# Side-chain changes in an antibody Fv modelled against a CbtA family toxin

Target, a toxin–antitoxin system toxin of the CbtA family from Enterobacteriaceae (possibly a single domain): MTEEQHHWQTVAGVLLSRHYGLTLNDTDLCEEVCVITMQEAGLRPYEAINDLAEKFDLERIDVNDYQQLSPPISLAHELRVLRELASH

Starting Fv: VH: EVQLVESGGGLVQPGGSLRLSCAASGFTPRYYSDHWVRQAPGKGLEWVASIRTHNGNTYYADSVKGRFTISADTSKNTAYLQMNSLRAEDTAVYYCARRRLGRSKAYWGQGTLVTVSS VL: DIQMTQSPSSLSASVGDRVTITCRASQSILFELAWYQQKPGKAPKLLIYSAAVLQSGVPSRFSGSRSGTDFTLTISSLQPEDFATYYCQQLESIPTTFGQGTKVEIK

Predicted starting complex, target first:
């Protein structure tokens, strides 16, 4: 994988862990072929995670008890991850 | 990592019933699905039924719908296939398989033979 | 339902030959395809998952590739233990359908 593809995967992994309590290994996003396919389709990491969550009815772990649905994550969540990674 | 052992196969008359079990050991992911796949003698592999264990959704091949019921007992790490109104064409080796949701990688058991004949 | 059309249904080959087997999906499944090897009386053995990822312990002579909805399993130099029946399976959606199988026989 290219450096850009590795970065895409890293961001996806943080979003998975933070919002769903999953690892890359729980999904095909651990695989190079999946990362390349998603990036070539023009999907941002948060969009790929939302597609996965919708397909499998995944539940957010970072929302309060009063929500009846797991709301999708947003570009704002991804931008926060990007800022955090840039400070390292 | 995950080991699957099927049991409950045997000889049964047409119209009879059997219950298959698939006992899993090893790592259990947070989100997974269990599957039954069968193979009639000399034939290819045919998907039979699936269950997504986190939400309980079940899915069946048209050939078994209404006659077979897939279920899971997550506390026992075991999936089941209740087979009712059995027919001769249900004769097959029955395999269970498990996959993490979102993975195209599945773990398979060794299979259990079901024979439906007079 | 997604149909998997596997070809050929059988082939004869010699030890050392390059063997290719194809599966075509009736609609997009992206990379969600697995390849299995099965010997008589045995459970299917996973060779390739995610279209191209080699399962641990599988010899490197096995490889998988994807072009759109066309998937290929290649054995670069056939060995005596590779005479078996091979199946593809799509795992994009339930029902997770199989190809009809390809029997690889000794010439």
């Amino acid at each position: 994988m290219t450096e850009e593809q590795h970065h895409w995967q890293t961001v996806a992994g943080v979003l998975l862990s933070r919002h769903y309590g999953l690892t890359l290994n729980d999904t095909d996003l651990c695989e190079e072929v999946c990362v390349i396919t998603m990036q070539e389709a023009g999907l941002r990491p948060y969009e790929a995670i939302n597609d996965l969550a919708e397909k499998f009815d995944l539940e957010r772990i970072d929302v309060n008890d009063y929500q009846q649905l797991s709301p999708p994550i947003s570009l704002a969540h991804e931008l926060r991850v990007l800022r955090e990674l840039a400070s390292h | 990592e995950v080991q699957l052992v099927e049991s409950g196969g045997g000889l049964v008359q047409p119209g009879g019933s059997l219950r298959l079990s698939c006992a899993a050991s090893g790592f259990t992911p947070r989100y997974y699905s269990d599957h039954w796949v069968r193979q009639a003698p000399g034939k290819g592999l045919e998907w039979v039924a699936s269950i997504r264990t986190h939400n309980g959704n079940t899915y069946y091949a048209d050939s078994v719908k209404g006659r077979f019921t897939i279920s899971a007992d997550t506390s026992k790490n075991t999936a089941y296939l209740q087979m009712n109104s059995l027919r001769a064409e249900d004769t097959a080796v029955y395999y269970c398989a498990r996959r993490r949701l979102g993975r195209s990688k599945a773990y398979w058991g060794q299979g259990t033979l079901v024979t439906v004949s007079s | 339902d997604i149909q998997m059309t596997q070809s050929p249904s059988s082939l004869s080959a010699s030890v050392g030959d390059r063997v290719t087997i194809t599966c075509r999906a009736s609609q997009s499944i992206l990379f969600e395809l697995a390849w299995y090897q099965q010997k008589p009386g045995k459970a299917p053995k996973l060779l390739i998952y995610s279209a191209a990822v080699l399962q641990s312990g599988v010899p490197s002579r096995f490889s998988g590739s994807r072009s759109g909805t066309d998937f290929t399993l290649t054995i670069s130099s056939l060995q005596p233990e590779d005479f078996a029946t091979y199946y593809c399976q799509q795992l994009e959606s339930i029902p997770t359908t199989f190809g009809q199988g390809t029997k690889v026989e000794i010439k």

The target site combined acidic residues (D26, D28, E31, D57), nonpolar residues (L22, F56, L58) and a helical stretch including V33, C34 and T37. Numbering is sequential along each chain and follows no antibody scheme. All structures, and all effects on binding, were computed rather than measured. Each variant was compared with the baseline, the best design up to that point.

## Light-chain F31E + V53H

This variant ranked far worse than the starting design. In CDR-L1, F31 had rested against target D28, V33, C34 and T37, while V53 in CDR-L2 had touched target E31. The variant could not be placed reliably, leaving its contacts unknown. Putting a carboxylate beside target D28 in place of a ring was a plausible cause, although neither change was isolated.

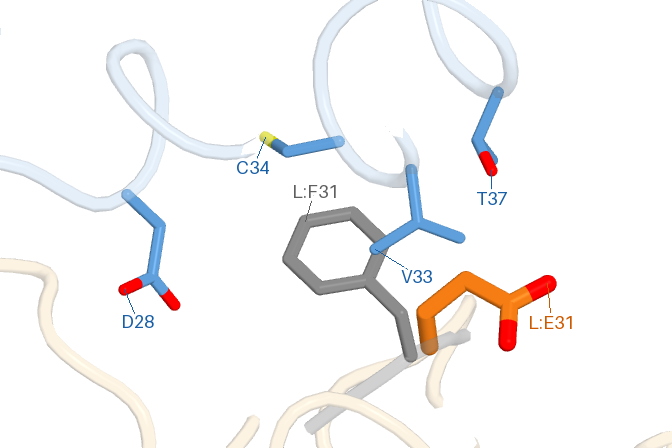
Light-chain F31E with target D28, V33, C34 and T37, showing the old side chain in gray, the new in orange and target residues in blue. Each close-up shows one of several predicted models, with close polar atoms joined by dashes; the description keeps to bonds found in a majority of the models.

## Heavy-chain Y31G + R52T

The predicted effect was negative. Y31 in CDR-H1 had covered target L22 and L58 and hydrogen-bonded to the E59 backbone; glycine made no lasting contact. R52 in CDR-H2 had engaged target F56 and the K55 backbone, whereas threonine bonded to target D57. Either shortened side chain could have been responsible.

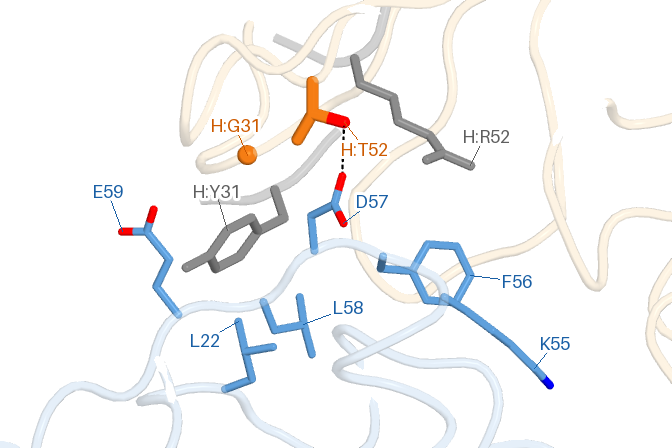
Heavy-chain Y31G + R52T with target L22 and K55–E59.

## Heavy-chain P29V

This change was predicted to be harmless but no improvement, and was not kept. Proline and valine alike only grazed target D26, suggesting that this CDR-H1 position contributed little directly.

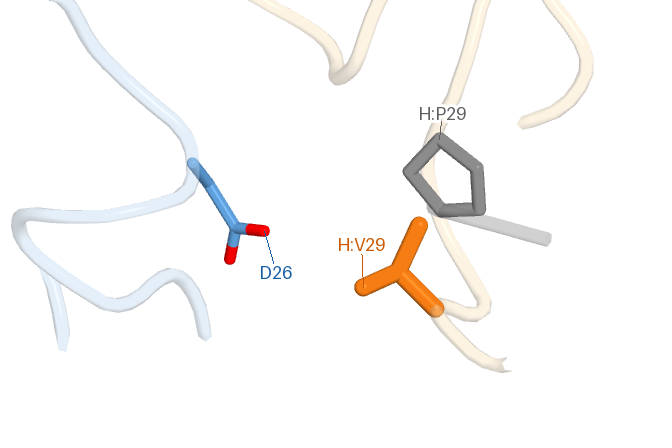
Heavy-chain P29V beside target D26.

## Heavy-chain G102L

The modelled interaction got stronger, and G102L entered the baseline. This CDR-H3 glycine had offered a backbone hydrogen bond to the backbone of target D28. Leucine kept it and also nestled against target T27, F56 and L58. Burying that largely nonpolar surface probably outweighed the contacts that heavy-chain N55 and R100 lost.

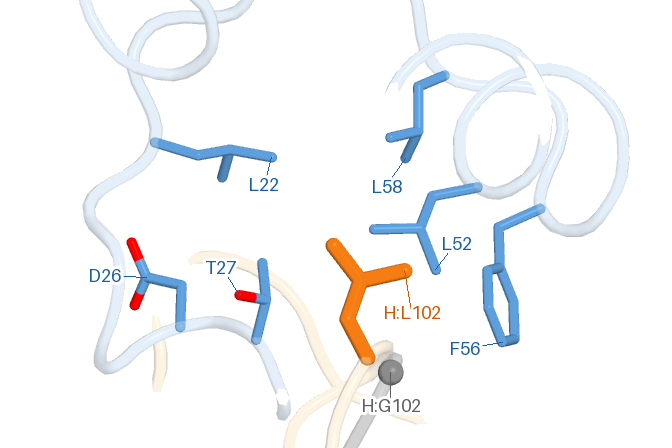
Heavy-chain G102L among target L22, D26, T27, L52, F56 and L58.

## Heavy-chain L102H + S104N

Together these CDR-H3 changes were predicted to be very harmful. H102 kept the backbone bond and met target L52 and F56, but left T27 and L58. N104 bonded to target D28 as serine had. A polar ring may have suited the nonpolar patch poorly, or asparagine may have been too bulky.

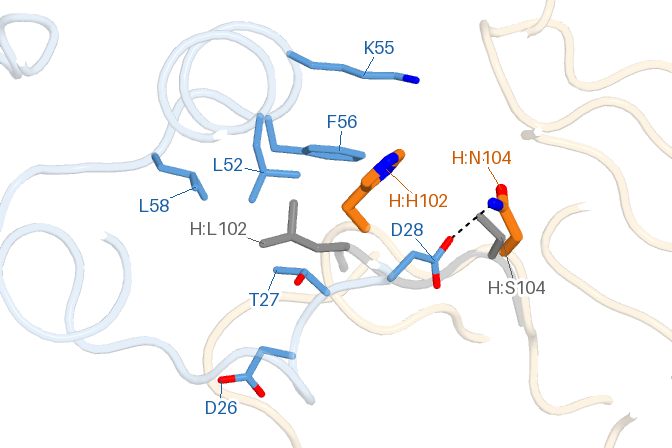
Heavy-chain L102H + S104N with target D26–D28, L52, K55, F56 and L58.

## Heavy-chain R52G

The variant ranked worse. Glycine gave up arginine's contact with target F56 and its hydrogen bond to the K55 backbone. The backbone bond between heavy-chain L102 and target D28 also disappeared, so the long side chain may have steadied the wider interface.

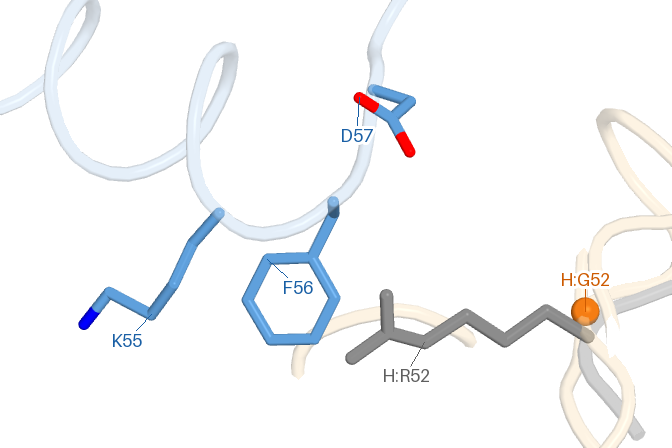
Heavy-chain R52G near target K55, F56 and D57.

## Heavy-chain R103H

Here the modelled interaction got weaker. R103 in CDR-H3 had lain along target D26–D28, bonded to the N25 backbone and formed salt bridges with D28 and E31. Histidine still touched target T27 and bonded to D28, but, being shorter and mostly neutral, seemed a poorer match for this acidic stretch.

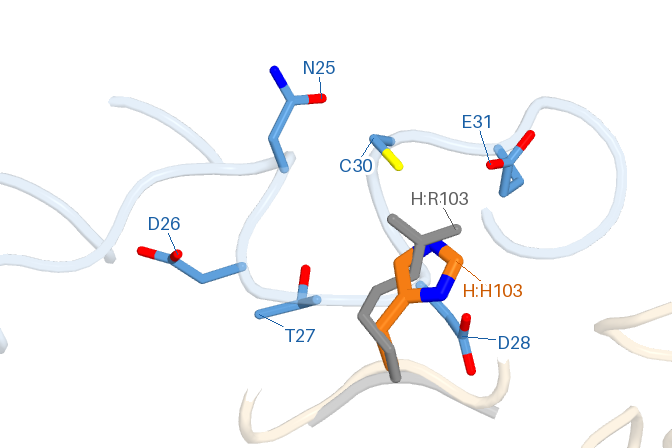
Heavy-chain R103H with target N25–D28, C30 and E31.

## Heavy-chain R30Y + R103G

The predicted effect was strongly negative. Y30 in CDR-H1 lost arginine's bond to the target G21 backbone and merely brushed D26. G103 lost the salt bridges and the bond to target N25, scarcely reaching D28. The losses at 103 echoed the histidine result, though R30Y may have added to the damage.

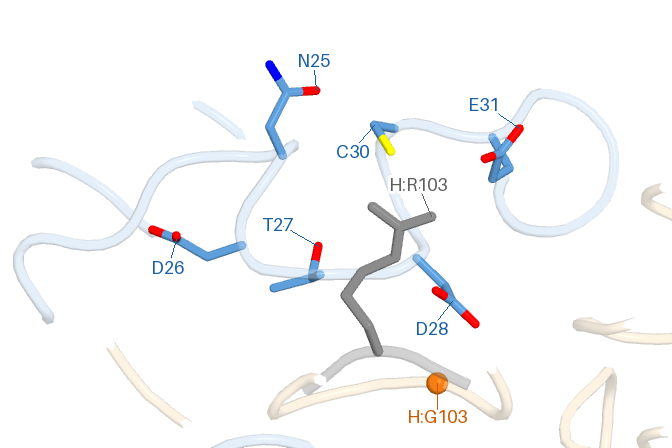
Heavy-chain R103G with target N25–D28, C30 and E31.

## Heavy-chain R103D

Reversing the charge was predicted to be harmful. Aspartate sat against target D28, replacing arginine's salt bridges with likely repulsion. New bonds from heavy-chain R52 and N55 to target D57 apparently did not compensate.

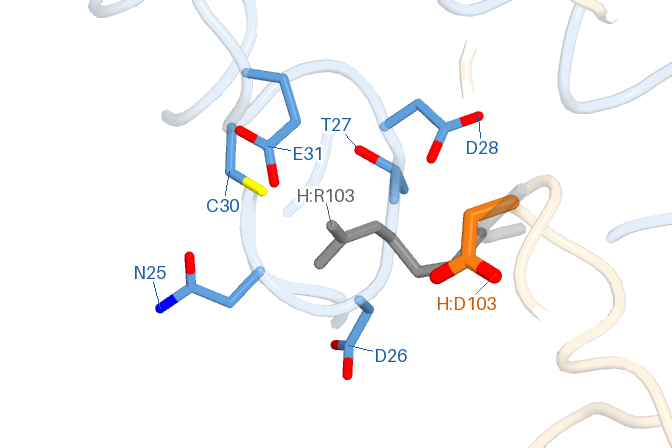
Heavy-chain R103D with target N25–D28, C30 and E31.

## Heavy-chain L101F

This variant ranked much worse. The CDR-H3 leucine had leaned on target F56, but phenylalanine met target L22 instead. The backbone bond of heavy-chain L102 moved from target D28 to D26, and heavy-chain R103 lost its bond to target N25. The larger ring appeared to displace the loop.

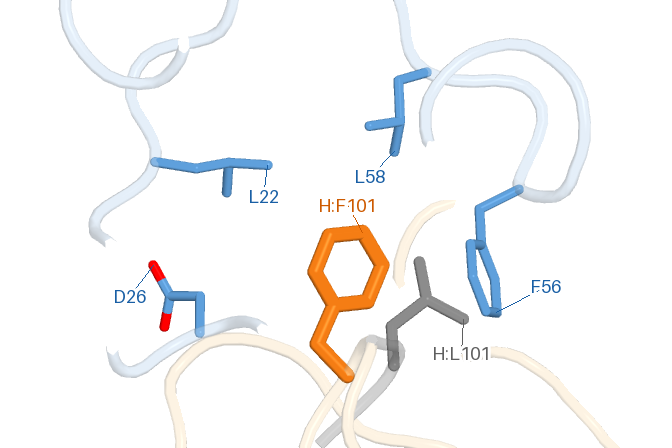
Heavy-chain L101F among target L22, D26, F56 and L58.

## Heavy-chain R103K + light-chain E32Y

The pair was predicted to be helpful, and both changes were carried forward. K103 lacked arginine's salt bridges but remained long and positive, bonding to the backbones of target N25 and T27. In CDR-L1, E32 had formed a salt bridge with target K55 while lying close to the like-charged D28; tyrosine instead rested against target K55 and F56. Relieved repulsion and added aromatic contact could explain the gain, but the contributions of the two changes were not separated.

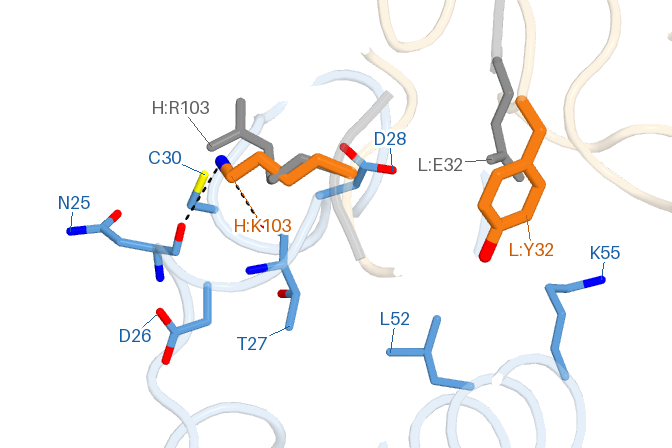
Heavy-chain R103K + light-chain E32Y with target N25–D28, C30, L52 and K55.

## Heavy-chain S104R + light-chain L30D

The modelled interaction became much weaker. S104 had bonded to target D28 through both backbone and side chain. Arginine lost those bonds and lay against target F56 and the similarly charged K55. In CDR-L1, aspartate largely gave up leucine's contact with target T37. Either change could have contributed.

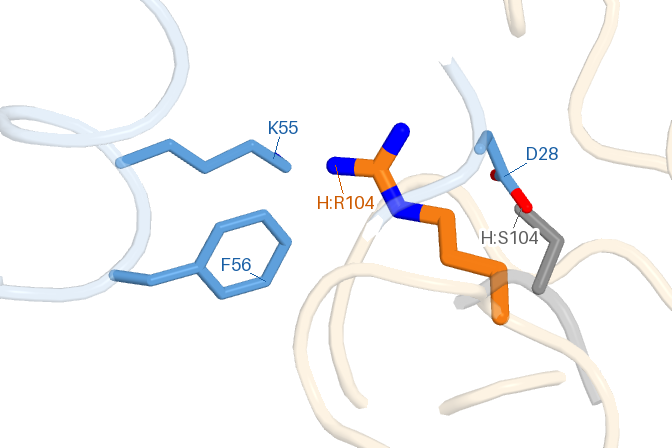
Heavy-chain S104R with target D28, K55 and F56.

## Heavy-chain P29S + light-chain I94P

This variant ranked better and became the baseline. Neither position, in CDR-H1 and CDR-L3 respectively, touched the target consistently before or after, and heavy-chain R99, R100 and K103 each lost a contact. The contacts therefore did not explain the gain; altered loop flexibility was one possibility.

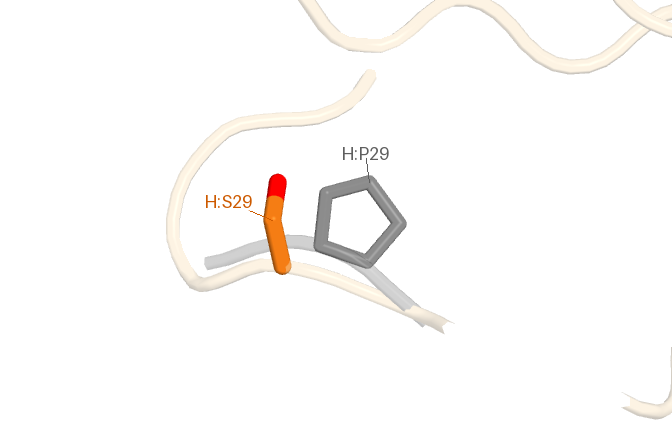
Heavy-chain P29S, with no target residue close enough to be drawn.

## Heavy-chain S104H

The predicted effect was negative. Histidine bonded to target D28 and reached F56, but its backbone bond to D28 was lost, as was the bond from heavy-chain K103 to target T27. As with asparagine and arginine in the paired variants, the side chain may have been too large for this position.

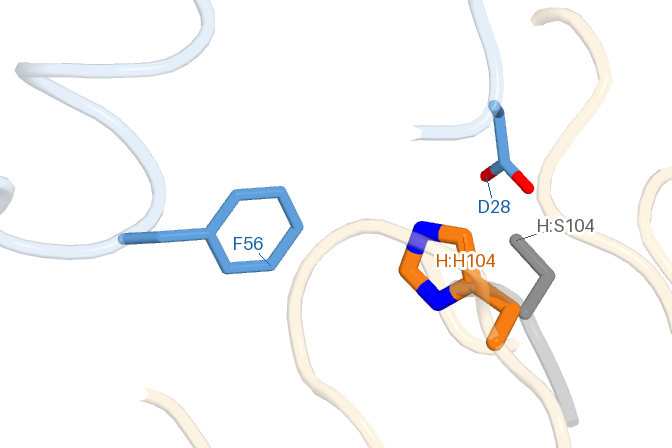
Heavy-chain S104H with target D28 and F56.

## Light-chain F31L + Y49F

These changes were predicted to be markedly harmful. L31 kept target C34 and T37 and gained V33, but lost the ring's contacts with D28 and M38. Framework Y49 had only skimmed target D28 and E31, while phenylalanine settled against E31. Light-chain L30, Y32 and A52 also lost contacts. Poorer coverage of the target helix was a plausible cause, though Y49F could not be excluded.

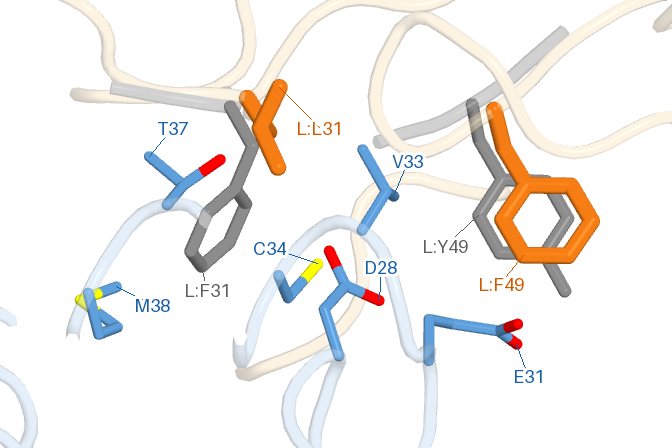
Light-chain F31L + Y49F with target D28, E31, V33, C34, T37 and M38.

## Final design and what the predictions favored

The best design carried heavy-chain P29S + G102L + R103K and light-chain E32Y + I94P. It ranked far better than the start, with a confidently predicted interface.

Final Fv: VH: EVQLVESGGGLVQPGGSLRLSCAASGFTSRYYSDHWVRQAPGKGLEWVASIRTHNGNTYYADSVKGRFTISADTSKNTAYLQMNSLRAEDTAVYYCARRRLLKSKAYWGQGTLVTVSS VL: DIQMTQSPSSLSASVGDRVTITCRASQSILFYLAWYQQKPGKAPKLLIYSAAVLQSGVPSRFSGSRSGTDFTLTISSLQPEDFATYYCQQLESPPTTFGQGTKVEIK

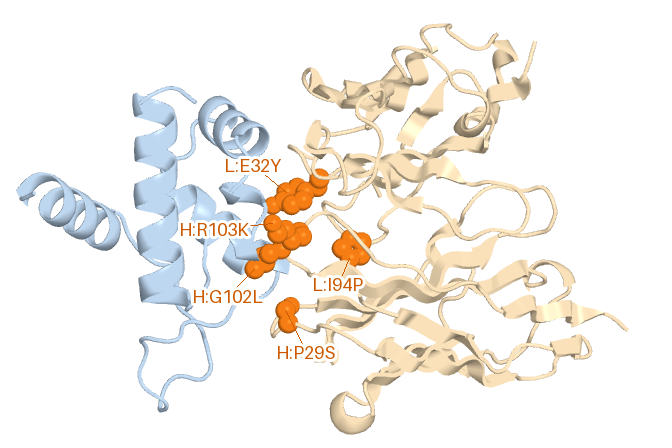
The final complex, with the target in pale blue, the binder in pale orange and side chains that differ from the start as orange spheres.

The predictions favored nonpolar cover around target F56 and L58, supplied by leucines at heavy-chain 101 and 102; G102L was the only gain traced to a single change. Along target N25–D28, they favored a long, positive side chain at heavy-chain 103 and a small serine at 104, with backbone bonds to D28 from 102 and 104. Heavy-chain R52 was preferred beside target K55–D57. Evidence from paired changes alone supported aromatic residues at heavy-chain 31 (against target L22 and L58), light-chain 31 (against target C34, T37 and M38) and light-chain 32 (against target K55 and F56).

The predictions argued against acidic side chains near target D28, shortening heavy-chain 52 or 103, and added bulk at heavy-chain 101 or 104.